Q: Which surface of the target does the binder cover?

A: The target is ferrous iron transport protein A from Actinomycetes. The 91-residue minibinder pairs one strand with a target strand and lays a helix across neighboring aromatic side chains and charged loops. All structures and binding effects here are computational predictions, not experimental measurements.

Q: The target sequence is MRQDWPAGALAAGSRVVVVRDPGWDGPWRNEFLGTIDAMGAPEPVEHRHARAGELAYWVTFDEPQYDGDGDGPYRKAWIWDRYLRPSP

The binder starts as SKKLSKKELIKEMKETLEKLKNFAEELEKQGVVKVFINQSGEYDFMFIEPVFDNDEELSEEEERFLLMANRILRGLQSRYERLLKQLEKLQ

Predicted structure:
Amino acid sequence: MRQDWPAGALAAGSRVVVVRDPGWDGPWRNEFLGTIDAMGAPEPVEHRHARAGELAYWVTFDEPQYDGDGDGPYRKAWIWDRYLRPSP
Amino acid sequence: SKKLSKKELIKEMKETLEKLKNFAEELEKQGVVKVFINQSGEYDFMFIEPVFDNDEELSEEEERFLLMANRILRGLQSRYERLLKQLEKLQ
Repeated sequence: MRQDWPAGALAAGSRVVVVRDPGWDGPWRNEFLGTIDAMGAPEPVEHRHARAGELAYWVTFDEPQYDGDGDGPYRKAWIWDRYLRPSP
Repeated sequence: SKKLSKKELIKEMKETLEKLKNFAEELEKQGVVKVFINQSGEYDFMFIEPVFDNDEELSEEEERFLLMANRILRGLQSRYERLLKQLEKLQ
């Protein structure tokens, strides 16, 4: 068992879709597939716009991705729970 | 443990924000942070791993650096958020 892996969090290796915020057009240009990375456990987000108890995760992307400003390409990012959907 | 005056809170917020900006911008130069102004007009950042020229995965040492940098920068952000909330209570 990994230390500090929160109960109820997506497990390392879980497949996810990184989604766009319906109320904010960013930070990613597209929606895309990725995998929860074991490099570090998810941790609570302490940010004025985060929901109570919201976690962020390290996510490794299936394909390189560009952000909403056109910067990149990136292959991994620290992503808030609200931008992640489990992939069937 | 000590409560800060309004003047002290503003000073600590400014110092914390300056540390955050300096560190985030250094990490941006190293290619592991994207600094931006969010849709609320606020300074913000995200941690990323760029695609390197040779498409190599990060070494264990590079991963540890990324994890450490992530925790430090988020700690500064968290401190700033706490100071902001304290200042808002004095309004």

Call the best binder so far the template. Assume Ile37Glu/Gln77Arg is introduced. Is binding predicted to drop?

A: No, it is predicted to rise, and this candidate becomes the template. On the binder's helix, Gln77 only grazes the target, whereas the longer Arg77 packs against target His47 and hydrogen-bonds to it. Glu37 adds a faint touch on target Trp24. Arginine's reach may help, but neither substitution is tested alone.

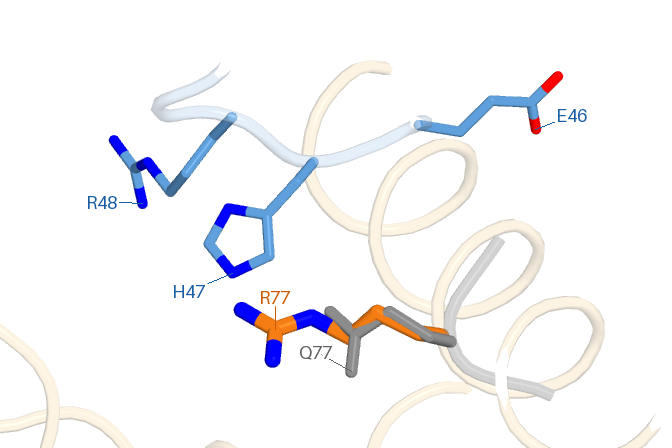
Gln77Arg near target Glu46, His47 and Arg48, with the old side chain gray, the new one orange and target residues blue. The close-ups each come from a single predicted structure, whose polar contacts are dashed; the text follows the consensus of the predictions, so the two can differ.

Q: Could Met46Ile/Arg77Leu strengthen predicted binding?

A: No, it is expected to weaken binding greatly. The binder's strand loses Met46's packing against target Trp28, Leu77 lets go of target His47, and the pose shifts. Both replacements may be too short.

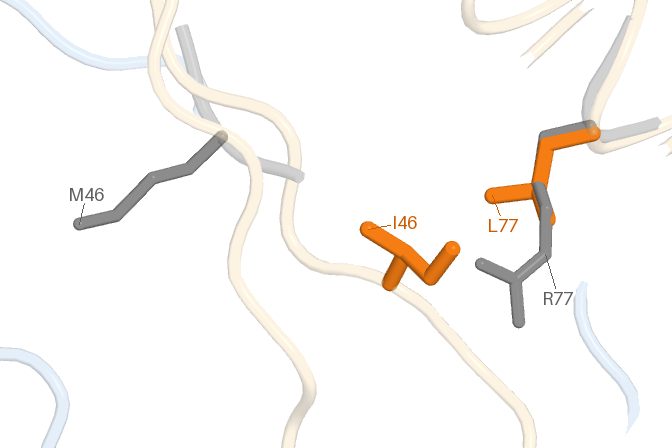
Met46Ile/Arg77Leu, with the old binder overlaid on the new pose.

Q: Compared with the template, is Glu49Trp/Leu66Tyr predicted to bind better?

A: No, predicted binding declines. Trp49 keeps the strand's backbone hydrogen bonds and adds packing on target Met39 and Trp58, but gives up salt bridges to target Arg75 and Lys76. Tyr66 loses leucine's contact with target Trp58. The added bulk apparently does not compensate.

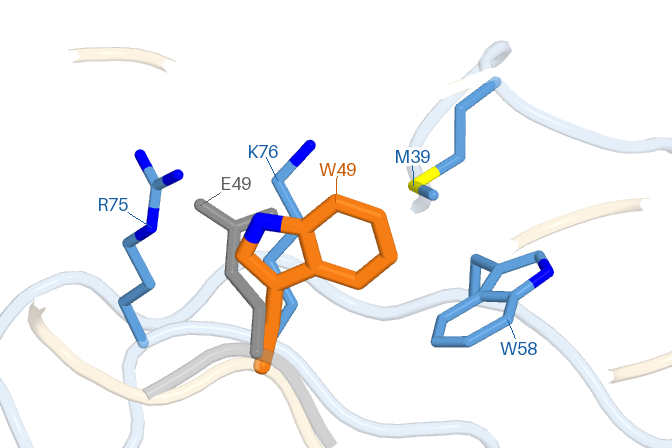
Glu49Trp with target Met39, Trp58, Arg75 and Lys76.

Q: Up, down or flat: what does Asn38Ile/Ile48Arg do to binding?

A: Far down, by prediction, with no reliable placement of the binder. In the template, Asn38 is marginal to the interface, while Ile48 rests against target Tyr74. A charge may fit poorly there, though that is only an inference.

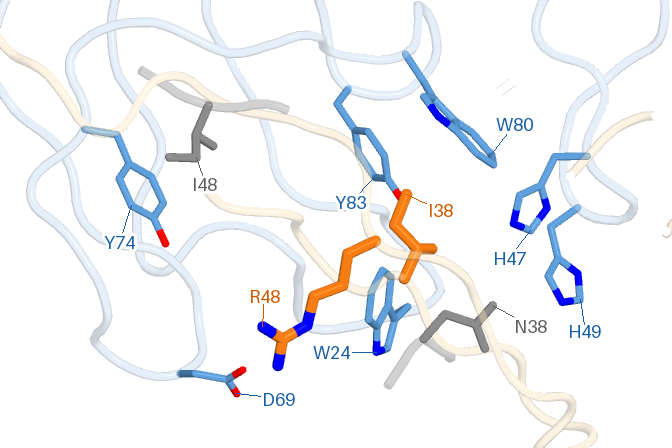
Asn38Ile/Ile48Arg overlaid on the earlier pose, near target Trp24, His47 and Tyr74.

Q: Is Glu49Met/Arg74Gln expected to keep, gain or lose binding?

A: It is expected to lose binding. Met49 preserves the backbone pairing but cannot form salt bridges. The binder's helical Arg74 bridges to target Glu43, packs on Trp78 and hydrogen-bonds to the Pro44 backbone; glutamine merely brushes Trp78. Lost charge pairing is a plausible cause.

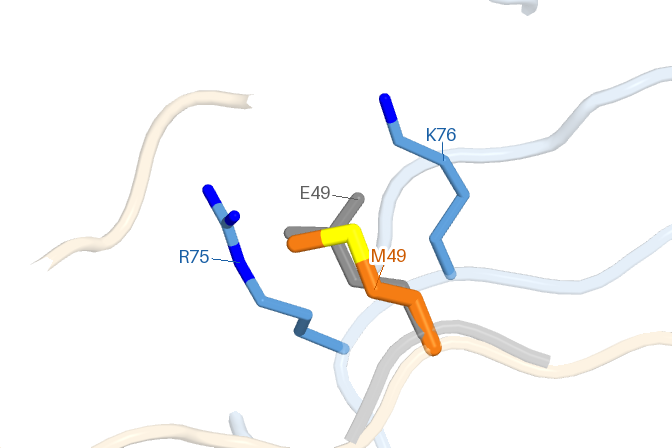
Glu49Met beside target Arg75 and Lys76.

Q: Suppose Asp44Leu/Arg74Met goes in. Is binding predicted to fall?

A: Yes, it is predicted to fall. Leu44 cannot make the hydrogen bond that the strand's aspartate makes to target His47. Met74 is long but uncharged, and retains only slight contact with target Trp78, suggesting that length alone cannot replace arginine.

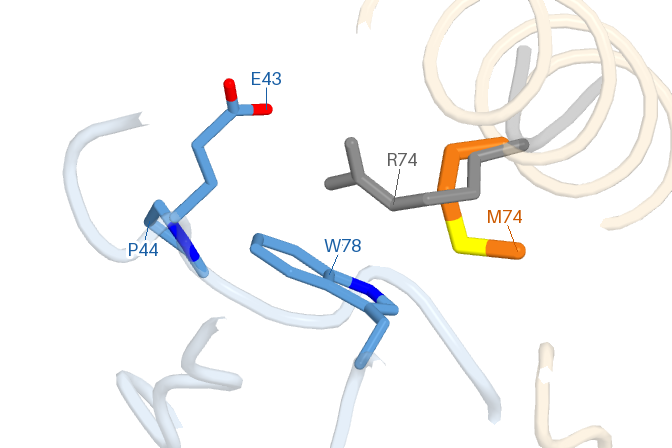
Arg74Met with target Glu43, Pro44 and Trp78.

Q: Could Leu66Ser/Arg74Ala boost predicted binding?

A: No, it is predicted to reduce binding sharply, and no dependable pose emerges. Shrinking both side chains presumably strips the helix of its hold on target Trp58, Trp78 and Glu43.

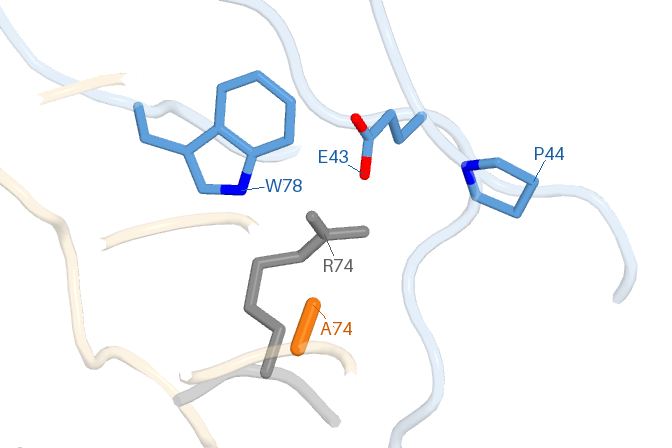
Arg74Ala with target Glu43, Pro44 and Trp78.

Q: Does Phe47Trp/Glu81Gln improve on the template?

A: No, predicted binding is much poorer, and the pose is uncertain. In the template, Phe47 packs on target Trp58 and pairs its backbone with Trp78, while binder Glu81 lies against target His47 and Arg48. A larger ring could crowd the strand, or the missing charge could matter.

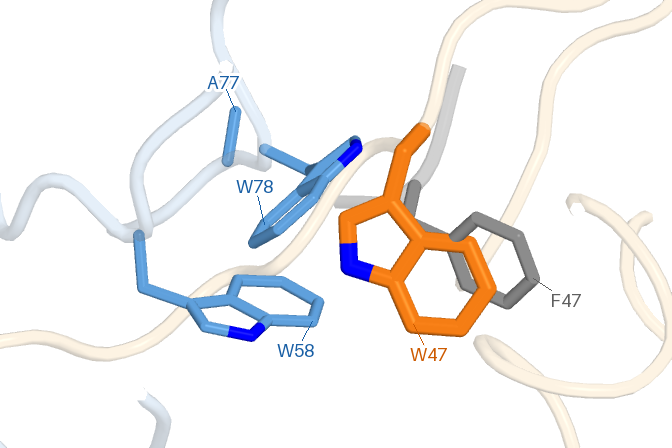
Phe47Trp overlaid on the earlier pose, with target Trp58, Ala77 and Trp78.

Q: Up, down or flat for Ile48Leu/Arg71Lys?

A: Steeply down in the prediction. Leu48 still packs on target Tyr74 and adds Trp28, and Lys71 keeps the salt bridge to target Glu43. Binder Asn70 loses target Trp78, but the contacts hardly explain so large a decline.

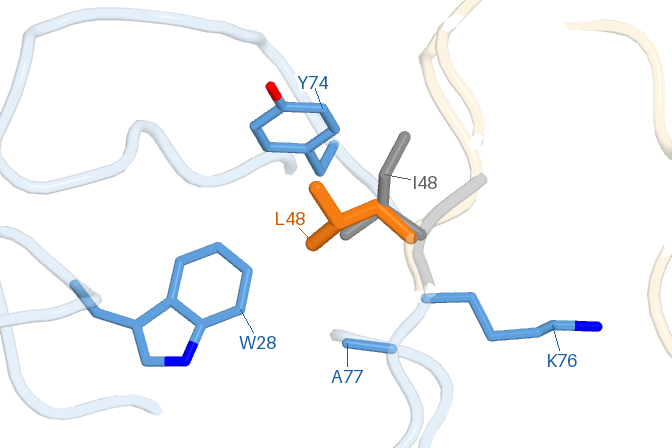
Ile48Leu among target Trp28, Tyr74, Lys76 and Ala77.

Q: Is Lys34Phe/Gln39Thr predicted to keep, gain or lose binding?

A: It is expected to lose a great deal, with no trustworthy pose. The template's Lys34, on its first strand, forms salt bridges with target Asp67, Asp69 and Asp71, which phenylalanine cannot do. Threonine may also fall short of target Trp24, where Gln39 packs.

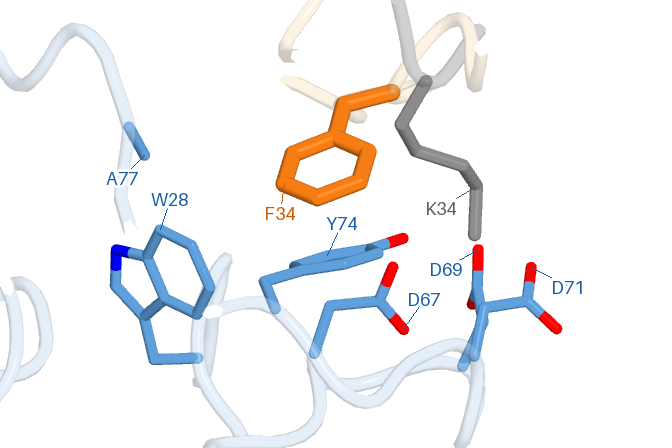
Lys34Phe overlaid on the earlier pose, near target Asp67, Asp69 and Asp71.

Q: With Leu67Lys/Arg77Leu, is binding predicted to drop?

A: Yes, heavily, and the modelled placement is unreliable. Lysine brings a charge where the helix's Leu67 packs on nonpolar target Met39 and Trp58, probably a poor match. Leu77 also cannot supply arginine's hydrogen bond to target His47.

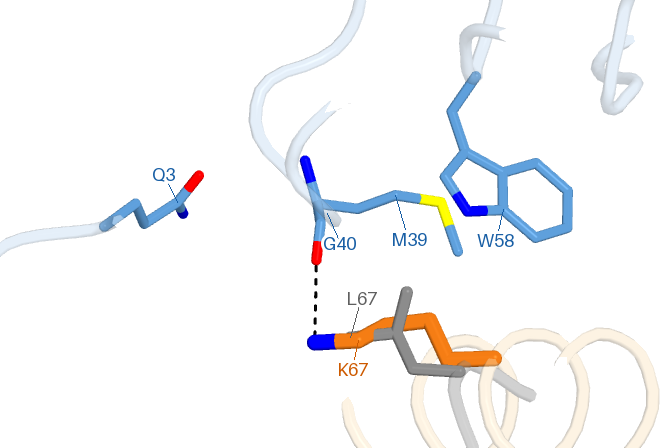
Leu67Lys near target Gln3, Met39, Gly40 and Trp58.

Q: Might Gln39Met/Pro50Tyr tighten modelled binding?

A: No, it is predicted to loosen it. Met39 loses the binder loop's packing on target Trp24, and Tyr50, like proline, only skims the target. Binder Glu49 also loses its salt bridge to target Lys76, hinting at a disturbed strand.

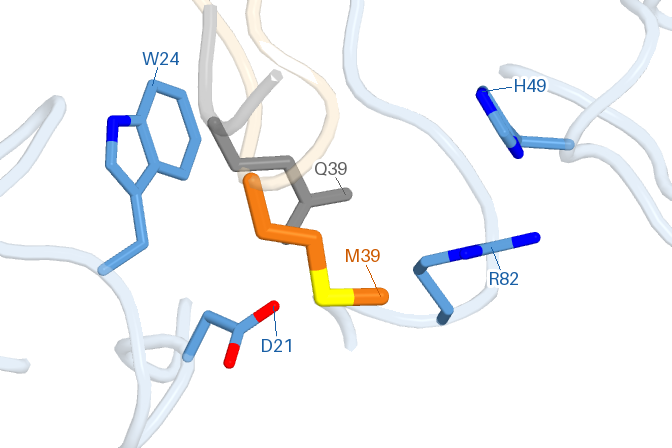
Gln39Met near target Asp21, Trp24 and His49.

Q: Against the template, is Ser40Tyr/Ser78Ala expected to bind better?

A: Yes, predicted binding improves, making this candidate the template. In the binder's loop, Tyr40 trades serine's hydrogen bond to target His49 for packing, and neighboring Gln39 gains a hydrogen bond to target Asp21. Ala78 gives up a hydrogen bond to target Glu46. Ring packing may outweigh these losses, though neither substitution is isolated.

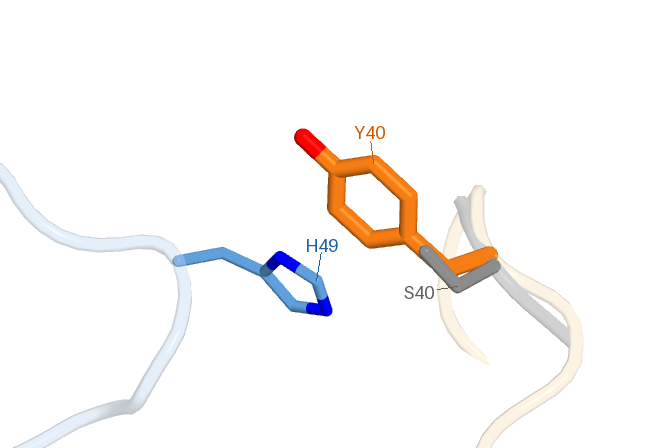
Ser40Tyr beside target His49.

Q: Up, down or flat with Glu42Val/Pro50Ala?

A: Far down, as modelled. Val42 loses glutamate's salt bridge to target Arg48 and hydrogen bond to His49, and Ala50 loses proline's light contacts. Backbone bonds to target Arg75 and Trp78 also disappear, suggesting that the strand pairing loosens.

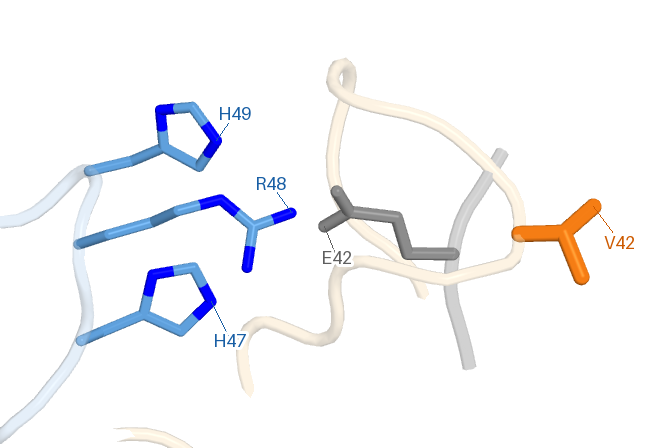
Glu42Val near target His47, Arg48 and His49.

Q: Is Asn70Asp/Arg74Asp expected to keep, gain or lose binding?

A: It is predicted to lose much of it. Asn70 packs on target Trp58 and Trp78, whereas Asp70 scarcely reaches Trp58. Asp74 replaces salt bridges to target Glu43 and Glu46 with a negative charge near Glu43, probably causing repulsion.

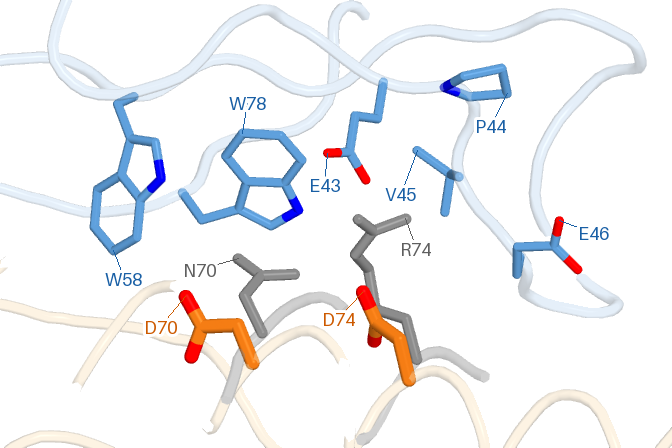
Asn70Asp/Arg74Asp with target Glu43, Glu46, Trp58 and Trp78.

Q: Assume Lys34Tyr/Tyr40Gln is introduced. Is binding predicted to drop?

A: Yes, a large drop is predicted. Gln40 still packs on target His49, although binder Gln39 loses its bond to target Asp21. Tyr34 packs on target Pro27 and Asp67 but forfeits the salt bridges. As with phenylalanine, a ring seems a poor substitute for positive charge.

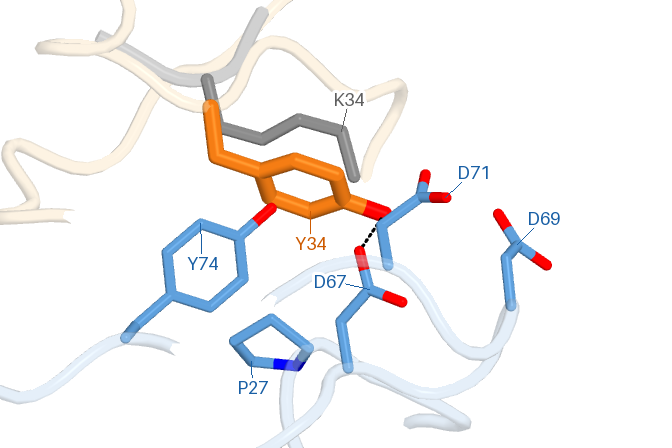
Lys34Tyr near target Pro27, Asp67, Asp69 and Asp71.

Q: Which design comes out best?

A: The one carrying Ile37Glu/Ser40Tyr/Gln77Arg/Ser78Ala. It is predicted to bind far better than the start, with a confidently modelled interface, although Arg77's contact with target His47 is no longer evident. Its sequence is SKKLSKKELIKEMKETLEKLKNFAEELEKQGVVKVFENQYGEYDFMFIEPVFDNDEELSEEEERFLLMANRILRGLRARYERLLKQLEKLQ

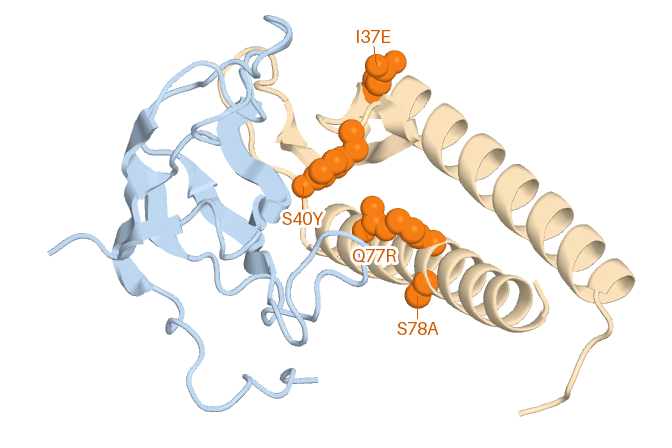
The final complex, with the target pale blue, the binder pale orange and changed side chains as orange spheres.

Q: What does this target want from a binder?

A: The predictions favor backbone pairing of binder residues 47, 49 and 51 with the target stretch from Pro73 to Trp78. Around it, they favor nonpolar packing: binder Met46 on target Trp28, Ile48 on Tyr74, and Phe47, Leu66 and Leu67 on Trp58.

They also favor complementary charges: binder Lys34 at the target's aspartate loop, Arg71 and Arg74 at Glu43, Glu49 at Arg75 and Lys76, and Glu42 at Arg48. Binder Tyr40, with its ring against target His49, and Arg77 each belong to an improving pair.

Because substitutions come in pairs, individual effects remain inferred. Still, the predictions argue against removing those charges, putting new ones on the aromatic surface, or trusting a conservative swap to be harmless.